Q: The target is ribulose-phosphate 3-epimerase from a Chloroflexota bacterium.

Target sequence: MLNNTQSIKIAPSILAADFAQLGKQVKEATESGADSIHIDVMDGHFVPNISIGSMIVPSIRSWSDLPFEIHMMVSEPDKYIKDFVDAGANIITIHIELPKIYIEQLTTKNNLELKPYCN

Starting binder: RKYPPMRPVFPDGGGPTVHLPFPDDDDDDDDDVVVTVVLRDKNGKTFVAEQEVKNSIKNIIRAARSLARRLLALVDEDDRDDAVISAFVEVAR

Predicted structure:
């Protein structure tokens, strides 16, 4: 029997949210039963899009008591982890490259969506 | 360099997590949306379930949780933490 077995965790991503109403939407998701708030960070180098930086986290921190989960799709995540932690992030997921060739082969074999372990 | 004690980079012992988009406020609130959940196990086998619901974050979250629970029941208990679950939301046609 799975120890946390009955619990499926739902983590809405703010990537497609209306950023002009982001606090309100984060609050609405929280009151609607979300388990965490998912924040996709893209730097334009690891992936070809740019999304948001750590400054978004304090802007929405007070709208929810839920854990904030940061999915870092950035080339040098070690440079930025502290910024997100200091801003109020609770979970940080990075793409691990150990060794680079092996990890890329596993990622290509599976798929390219949010495989935060190996992307 | 001070990293406070925090959860590991990959959370331990948590159940599967379903990531889903926020609903688009540009859609008319009279339209239904289809929530689709896809589960891929560690062997690459794919399971799909979907449900049409009214377009509100509450209904979407409830549907995603229910669909994900149903799909996970098809996977051996030992393999559930290795499953990858995706959710999609589209306006119903």
């Amino acid at each position: 029997m799975l120890n946390n077995t009955q619990s499926i965790k739902i983590a809405p991503s703010i990537l497609a949210a209306d950023f002009a109403q982001l606090g309100k939407q984060v609050k609405e998701a929280t009151e609607s039963g979300a388990d965490s708030i998912h924040i996709d960070v893209m730097d334009g180098h690891f992936v070809p899009n740019i999304s948001i930086g750590s400054m978004i986290v304090p802007s929405i921190r007070s709208w929810s008591d839920l854990p904030f989960e940061i999915h870092m799709m950035v080339s040098e995540p070690d440079k930025y982890i502290k910024d997100f932690v200091d801003a109020g992030a609770n979970i940080i997921t990075i793409h691990i490259e150990l060794p680079k060739i092996y990890i890329e082969q596993l990622t290509t074999k599976n798929n390219l969506e949010l495989k935060p372990y190996c992307n | 360099r001070k990293y406070p004690p925090m959860r590991p980079v990959f959370p331990d012992g948590g159940g599967p997590t379903v990531h889903l988009p926020f609903p688009d406020d540009d859609d008319d609130d009279d339209d239904d949306v289809v929530v689709t959940v896809v589960l891929r196990d560690k062997n690459g086998k794919t399971f799909v379930a979907e449900q049409e619901v009214k377009n509100s974050i509450k209904n979407i979250i409830r549907a995603a949780r229910s669909l994900a629970r149903r799909l996970l029941a098809l996977v051996d208990e030992d393999d559930r933490d290795d499953a990858v679950i995706s959710a999609f939301v589209e306006v119903a046609r």

A: Every structure and outcome here comes from computational prediction, not laboratory measurement.

Q: The first trial is I61M+A68F+R80I. In the binder's first helix, I61 rests against target I10, S32 and A34, and A68 grazes target I8; R80, in the second helix, has no stable partner. Would the variant be predicted to bind less well than the starting design, our template?

A: Yes, less well, and no reliable placement emerges. Phenylalanine may be too bulky for position 68, but the three mutations cannot be judged separately. The template stays.

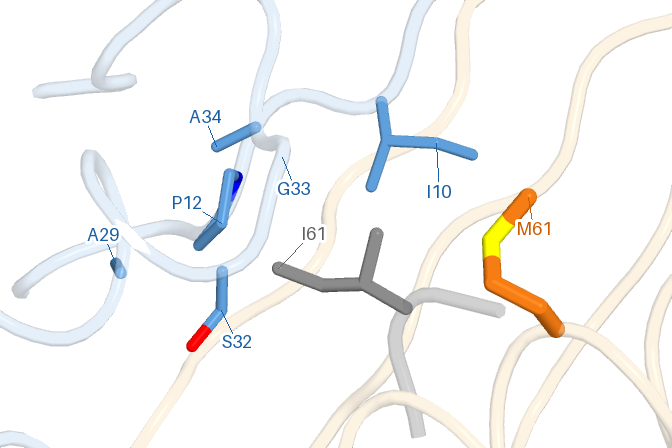
I61M, overlaid on the earlier pose near target I10, S32 and A34, with the old side chain gray, the new one orange and target residues blue. Only one of the repeated predictions is pictured each time, with dashes for its possible hydrogen bonds; the description keeps to bonds found in a majority of the models.

Q: H19, on the binder's first strand, touches and hydrogen-bonds to target H38. After H19Y, is the binder expected to attach better?

A: Yes, it is. The binder shifts, and Y19 lies against target A11, H38 and E69, hydrogen-bonding to E69. The longer aromatic side chain probably helps by covering more surface and reaching the carboxylate. H19Y enters the template.

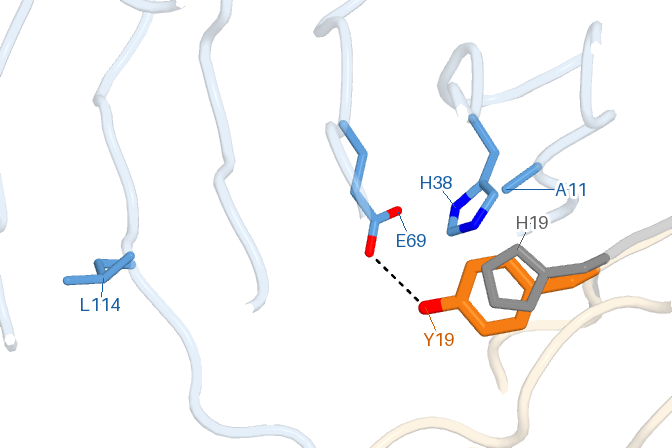
H19Y with target A11, H38 and E69.

Q: In R65K+R69K+R80K, binder R65 touches target I8 and I10, hydrogen-bonds to the backbones of I8 and G33, and forms a salt bridge with D35. Binder R69 brushes I8, and R80 is free. Can the variant out-bind the template in the model?

A: No, it falls short and is dropped. In a shifted pose, K65 keeps target I10 and G33 but loses I8 and D35; K69 has no lasting contact, and K80 meets target Q6. Lysine preserves the charge but lacks arginine's broad hydrogen-bonding group, a plausible cost at 65, though that mutation is not isolated.

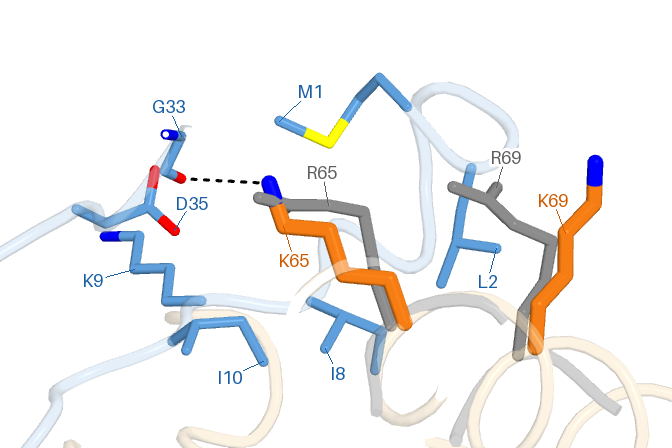
R65K and R69K with target I8, I10, G33 and D35.

Q: P11A+L20A+R65Q alters binder R65 again, along with P11, a loop residue without a steady partner, and L20, which touches target I10 and P12 and pairs its backbone with A11 and S13. Would predicted binding be weaker?

A: Yes, far weaker, with no dependable pose, so the template stands. Alanine removes hydrophobic bulk and glutamine cannot form a salt bridge; either could contribute, as could a loop loosened by losing proline.

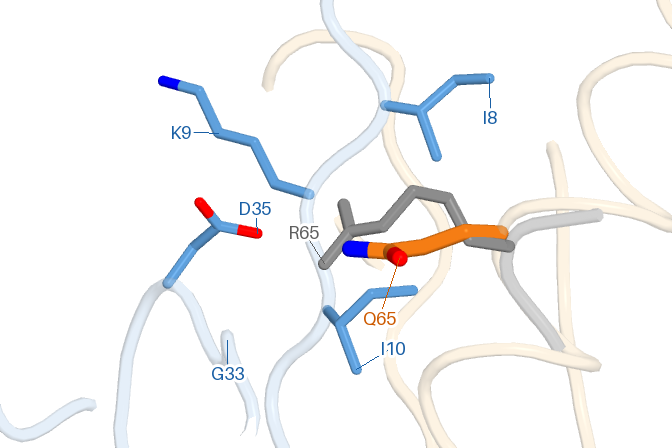
R65Q with target I8, I10, G33 and D35.

Q: Binder V9 sits in a loop with no consistent target contact. Does V9A improve modelled attachment?

A: No, it is about as before. The pose moves, but alanine finds no partner either, so there seems little to lose here in this template. V9 stays.

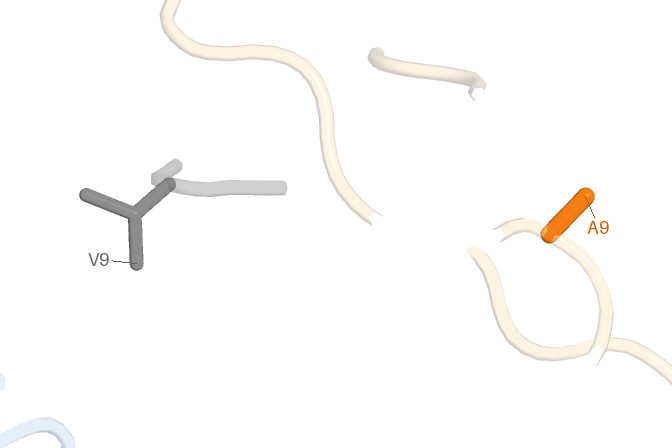
V9A, with the old binder overlaid on the new pose and no target residue close enough to draw.

Q: Take F22I+A64R+R69K. The binder's loop residue F22 nestles among target P12, S13, I14, A17, Q25, V26 and A29, while its A64 and R69 skim target I10 and I8. Can this out-bind the template computationally?

A: No, it falls far short, has no trustworthy placement and is discarded. Isoleucine's early branch may fit the pocket poorly, or arginine at 64 may crowd the hydrophobic I10. This trial cannot distinguish them.

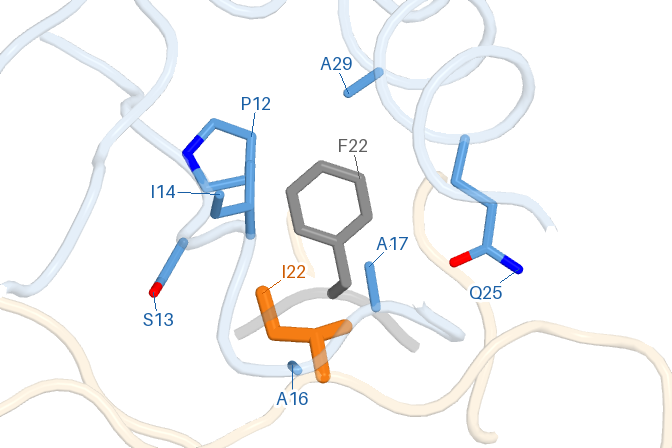
F22I with target P12, I14, A17, Q25 and A29.

Q: R7, in the binder's opening loop, has no regular contact with the target. Would R7W be expected to bind less well?

A: No, about as well. The binder repositions, yet tryptophan gains no lasting contact. A large ring apparently adds little without a surface to settle on, and R7 remains.

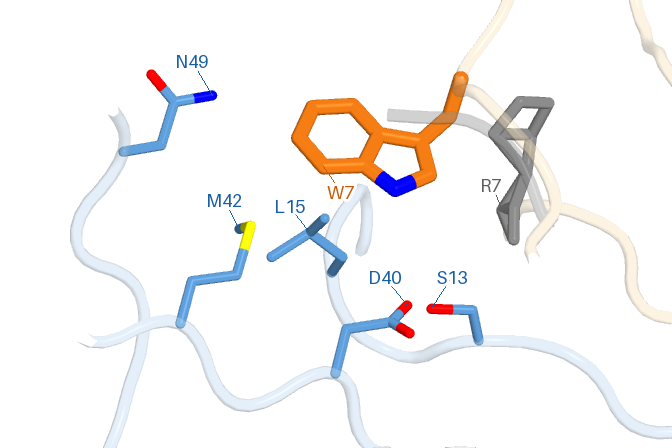
R7W with target S13, L15, D40 and M42.

Q: V9A+I57N+E77L changes the binder's unengaged V9 and E77, plus helix residue I57, which leans on target E28 and A29. Is attachment predicted to improve?

A: No, it is about as before, and nothing is kept. In the altered pose, N57 only grazes target E28, A29 and S32, and L77 meets target M1. Binder R7 gains a hydrogen bond to target H38 and a salt bridge with D40, while binder A68 leaves target I8. Gains and losses may cancel.

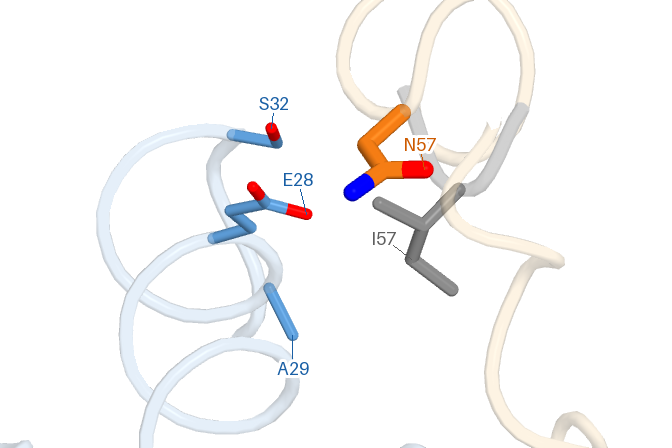
I57N with target E28, A29 and S32.

Q: Can V9H, at that same unengaged binder loop position, out-bind the template in the prediction?

A: No, it ties. With the pose displaced, histidine brushes target I91 and K115, probably too lightly to matter. The template is unchanged.

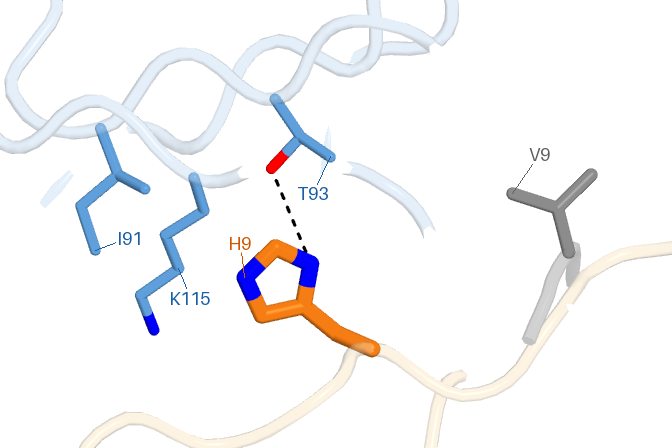
V9H near target I91, T93 and K115, with the old binder overlaid on the new pose.

Q: Binder V18 pairs its strand backbone with target K9 and A11 and touches I10. Would V18I weaken modelled binding?

A: No, it binds about as well in the model. The pose adjusts, the pairing survives, and the extra carbon reaches target I8. Both side chains suit a strand, and the added contact brings no evident benefit, so V18 stays.

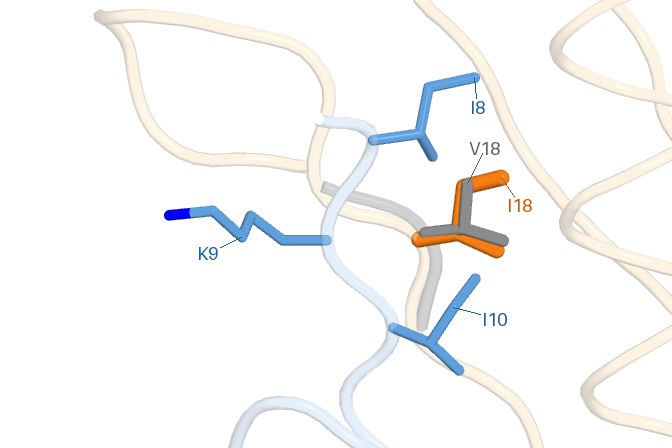
V18I with target I8, K9 and I10.

Q: Binder L20 lies against target I10 and P12, its backbone bonded to A11 and S13. After L20K, should the binder attach better, going by the prediction?

A: No, less well, and its placement becomes uncertain. Putting a charge against these nonpolar residues is probably costly, since lysine would shed water without a compensating partner. L20 is retained.

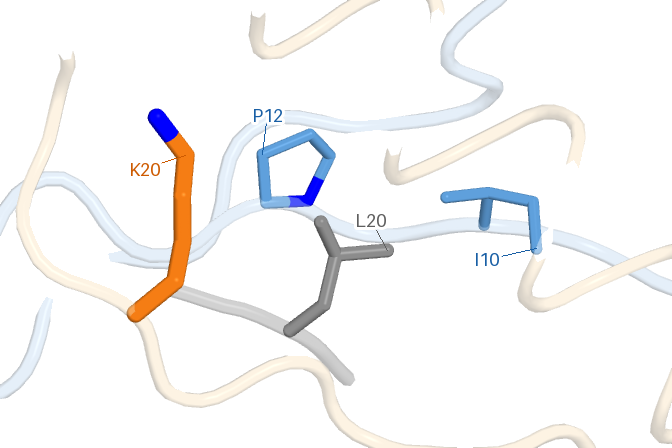
L20K, overlaid on the earlier pose beside target I10 and P12.

Q: Binder F22 occupies the pocket of target P12, S13, I14, A17, Q25, V26 and A29. Can F22M out-bind the template in the model?

A: Yes, by a wide margin, and it becomes the template. M22 keeps those neighbors except A29 and adds a backbone hydrogen bond with target S13. The pose changes: binder Y3 meets target A87 and G88 and bonds to the D86 backbone, while binder L20 leaves target I10 and binder I57 leaves E28 and A29. Flexible, unbranched methionine may let the backbone settle closer, though the distant contacts could share in the gain.

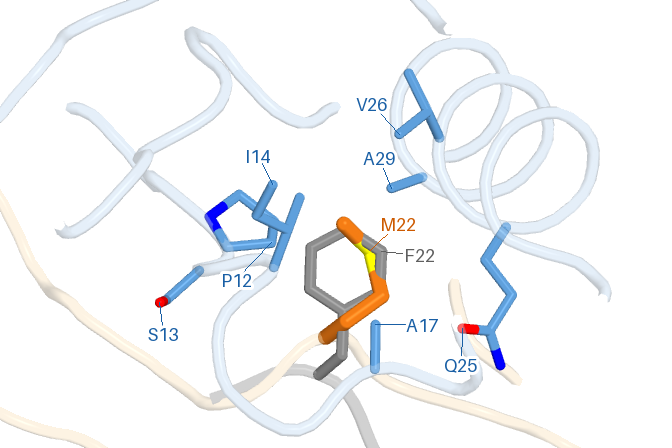
F22M with target P12, S13, I14, A17, Q25 and V26.

Q: In this template, binder R7 touches target D65 and L66, forming a salt bridge and a backbone hydrogen bond with D65. Would R7P be predicted to bind less well?

A: Yes, far less well, so it is rejected. Proline ends up against target D40 in a different pose. Binder Y3 loses its contacts, although binder D12 and I57 pick up target K115 and E28. Proline has neither a charge nor a backbone NH, which probably matters now that this loop is engaged, as it was not for R7W.

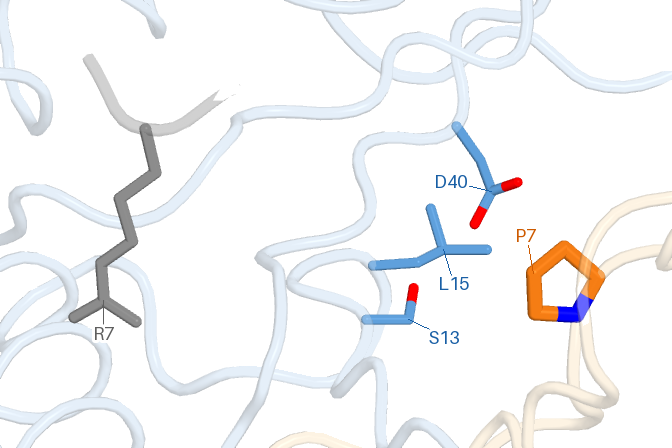
R7P near target S13, L15 and D40, with the old binder overlaid on the new pose.

Q: R7K+L20M+M22L changes binder R7, at target D65 and L66; L20, on target P12 and bonded to S13; and M22, in its pocket. Is attachment expected to be better?

A: No, poorer, and the template holds. As the binder shifts, K7 has no stable partner and Y3 detaches. M20 adds target I10 and I57 regains E28, but L22 loses side contact with target S13 and V26 while keeping the backbone bond. The released loop or a less complete pocket fit could be responsible.

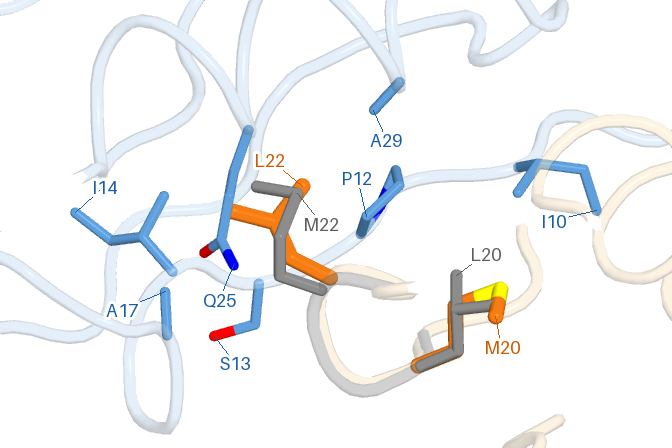
M22L and L20M with target I10, P12, S13, I14, A17 and Q25.

Q: V18I returns on the M22 template, where binder V18 still pairs with target K9 and A11 and touches I10. Can it out-bind this template computationally?

A: No, it falls far short and is set aside. I18 again keeps the pairing and adds target I8. Elsewhere, binder L20, M22 and P23 gain target I10, I37 and Q25, respectively, while Y3 loses its bond to target D86, F10 leaves target I91 and M22 loosens from target S13. These exchanges do not clearly explain so large a drop. A mutation that is neutral in one template need not be in another.

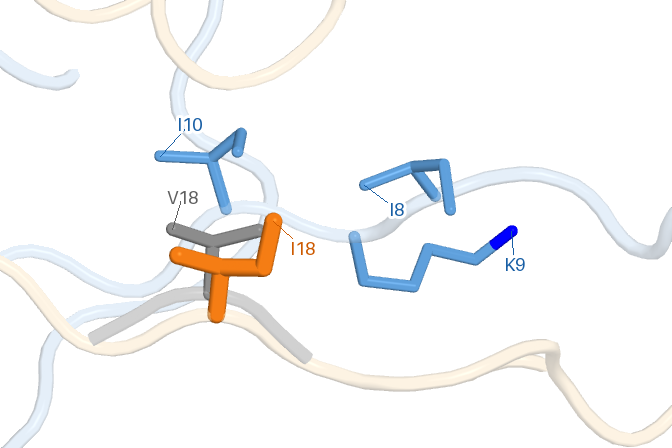
V18I with target I8, K9 and I10.

Q: Binder P8, in the opening loop, just brushes target P67. Would P8Y lower predicted binding?

A: Yes, it would, so P8 stays. Tyrosine reaches target Y117 in a shifted pose, and binder P16 and I57 gain target I8 and E28. However, binder R7 loses target L66 and its D65 salt bridge, and Y3 loses its bond to target D86. Proline's rigidity may help position these neighbors.

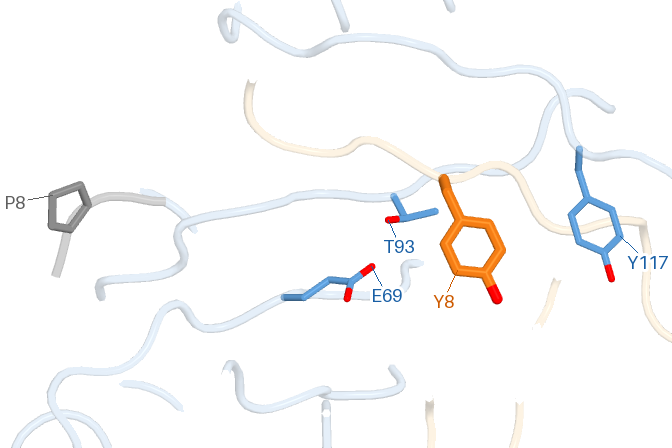
P8Y near target E69, T93 and Y117, with the old binder overlaid on the new pose.

Q: In L20I+D25L+I61F, binder L20 touches target P12 and bonds to S13, loop residue D25 sits near the like-charged target E28, and I61 contacts target I10, S32, G33 and A34. Does modelled attachment improve?

A: Yes, and all three enter the template. I20 stays on target P12 and pairs with both A11 and S13. L25 lies along target K24, Q25 and E28, and F61 spans target I10, P12, A29, S32 and A34. Binder M22 trades side contacts with target S13 and I14 for A29, while binder P23 leaves target P12 and bonds to Q25. Relieved repulsion and fuller hydrophobic packing are plausible reasons, but no single mutation can take the credit.

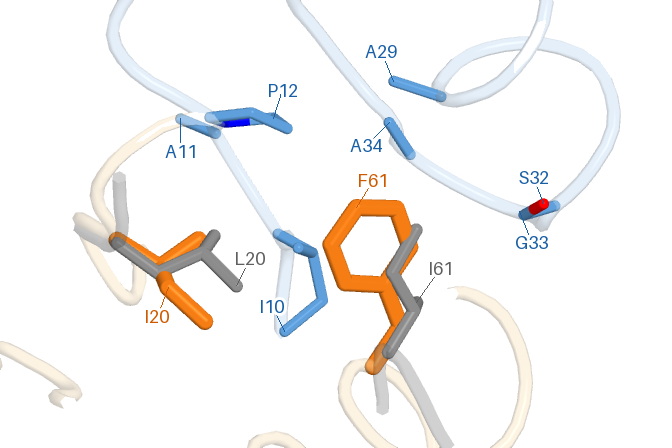
I61F and L20I with target I10, A11, P12, A29, S32 and A34.

Q: Consider Y19F+L25A+D81E. Binder Y19 now touches only target A11 and H38, L25 covers target K24, Q25 and E28, and D81 has no steady partner. Can the variant out-bind the template in the prediction?

A: No, it falls short and is not adopted. F19 keeps the same neighbors, E81 stays unengaged, and A25 loses leucine's contacts. That loss is the likeliest cause, hinting that position 25 benefits from bulk, though it is not tested alone.

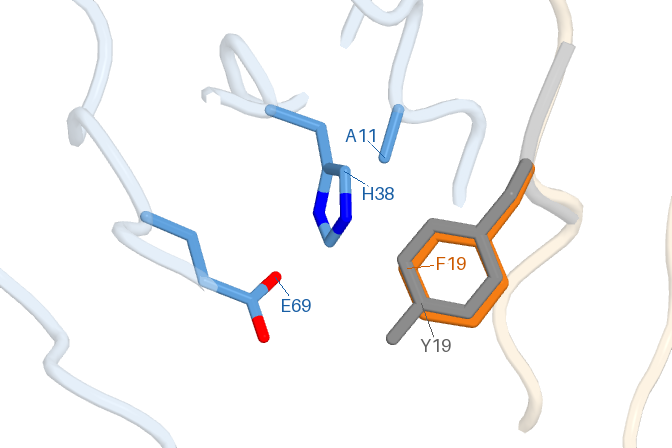
Y19F with target A11, H38 and E69.

Q: Which design is best overall?

A: The one carrying H19Y+L20I+F22M+D25L+I61F. It is predicted to bind far better than the start, with a confidently modelled interface.

Final binder: RKYPPMRPVFPDGGGPTVYIPMPDLDDDDDDDVVVTVVLRDKNGKTFVAEQEVKNSIKNIFRAARSLARRLLALVDEDDRDDAVISAFVEVAR

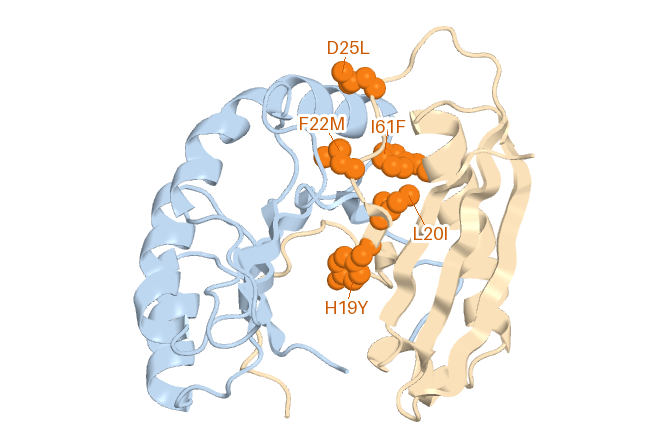
The final complex, with the target pale blue, the binder pale orange and side chains that differ from the start as orange spheres.

Q: What does this target want from a binder?

A: The predictions favor a binder strand, around positions 16 to 20, whose backbone pairs with target K9, A11 and S13. Along it, they favor valine at 18, tyrosine at 19 over target A11 and H38, and a hydrophobic residue at 20 against target P12. Methionine at 22, in the pocket of target P12, A17, Q25 and V26, gives the largest predicted gain from a single mutation.

Combined mutations give less certain support for leucine at 25 beside target E28, phenylalanine at 61 over target I10 and A29, and arginine at 65 reaching target D35 and the nearby backbone.

The predictions argue against lysine at 20 and, once M22 is present, against isoleucine at 18, proline at 7 or tyrosine at 8. They also give no reason to add bulk where it finds no firm partner, or to accept a new contact that costs established ones.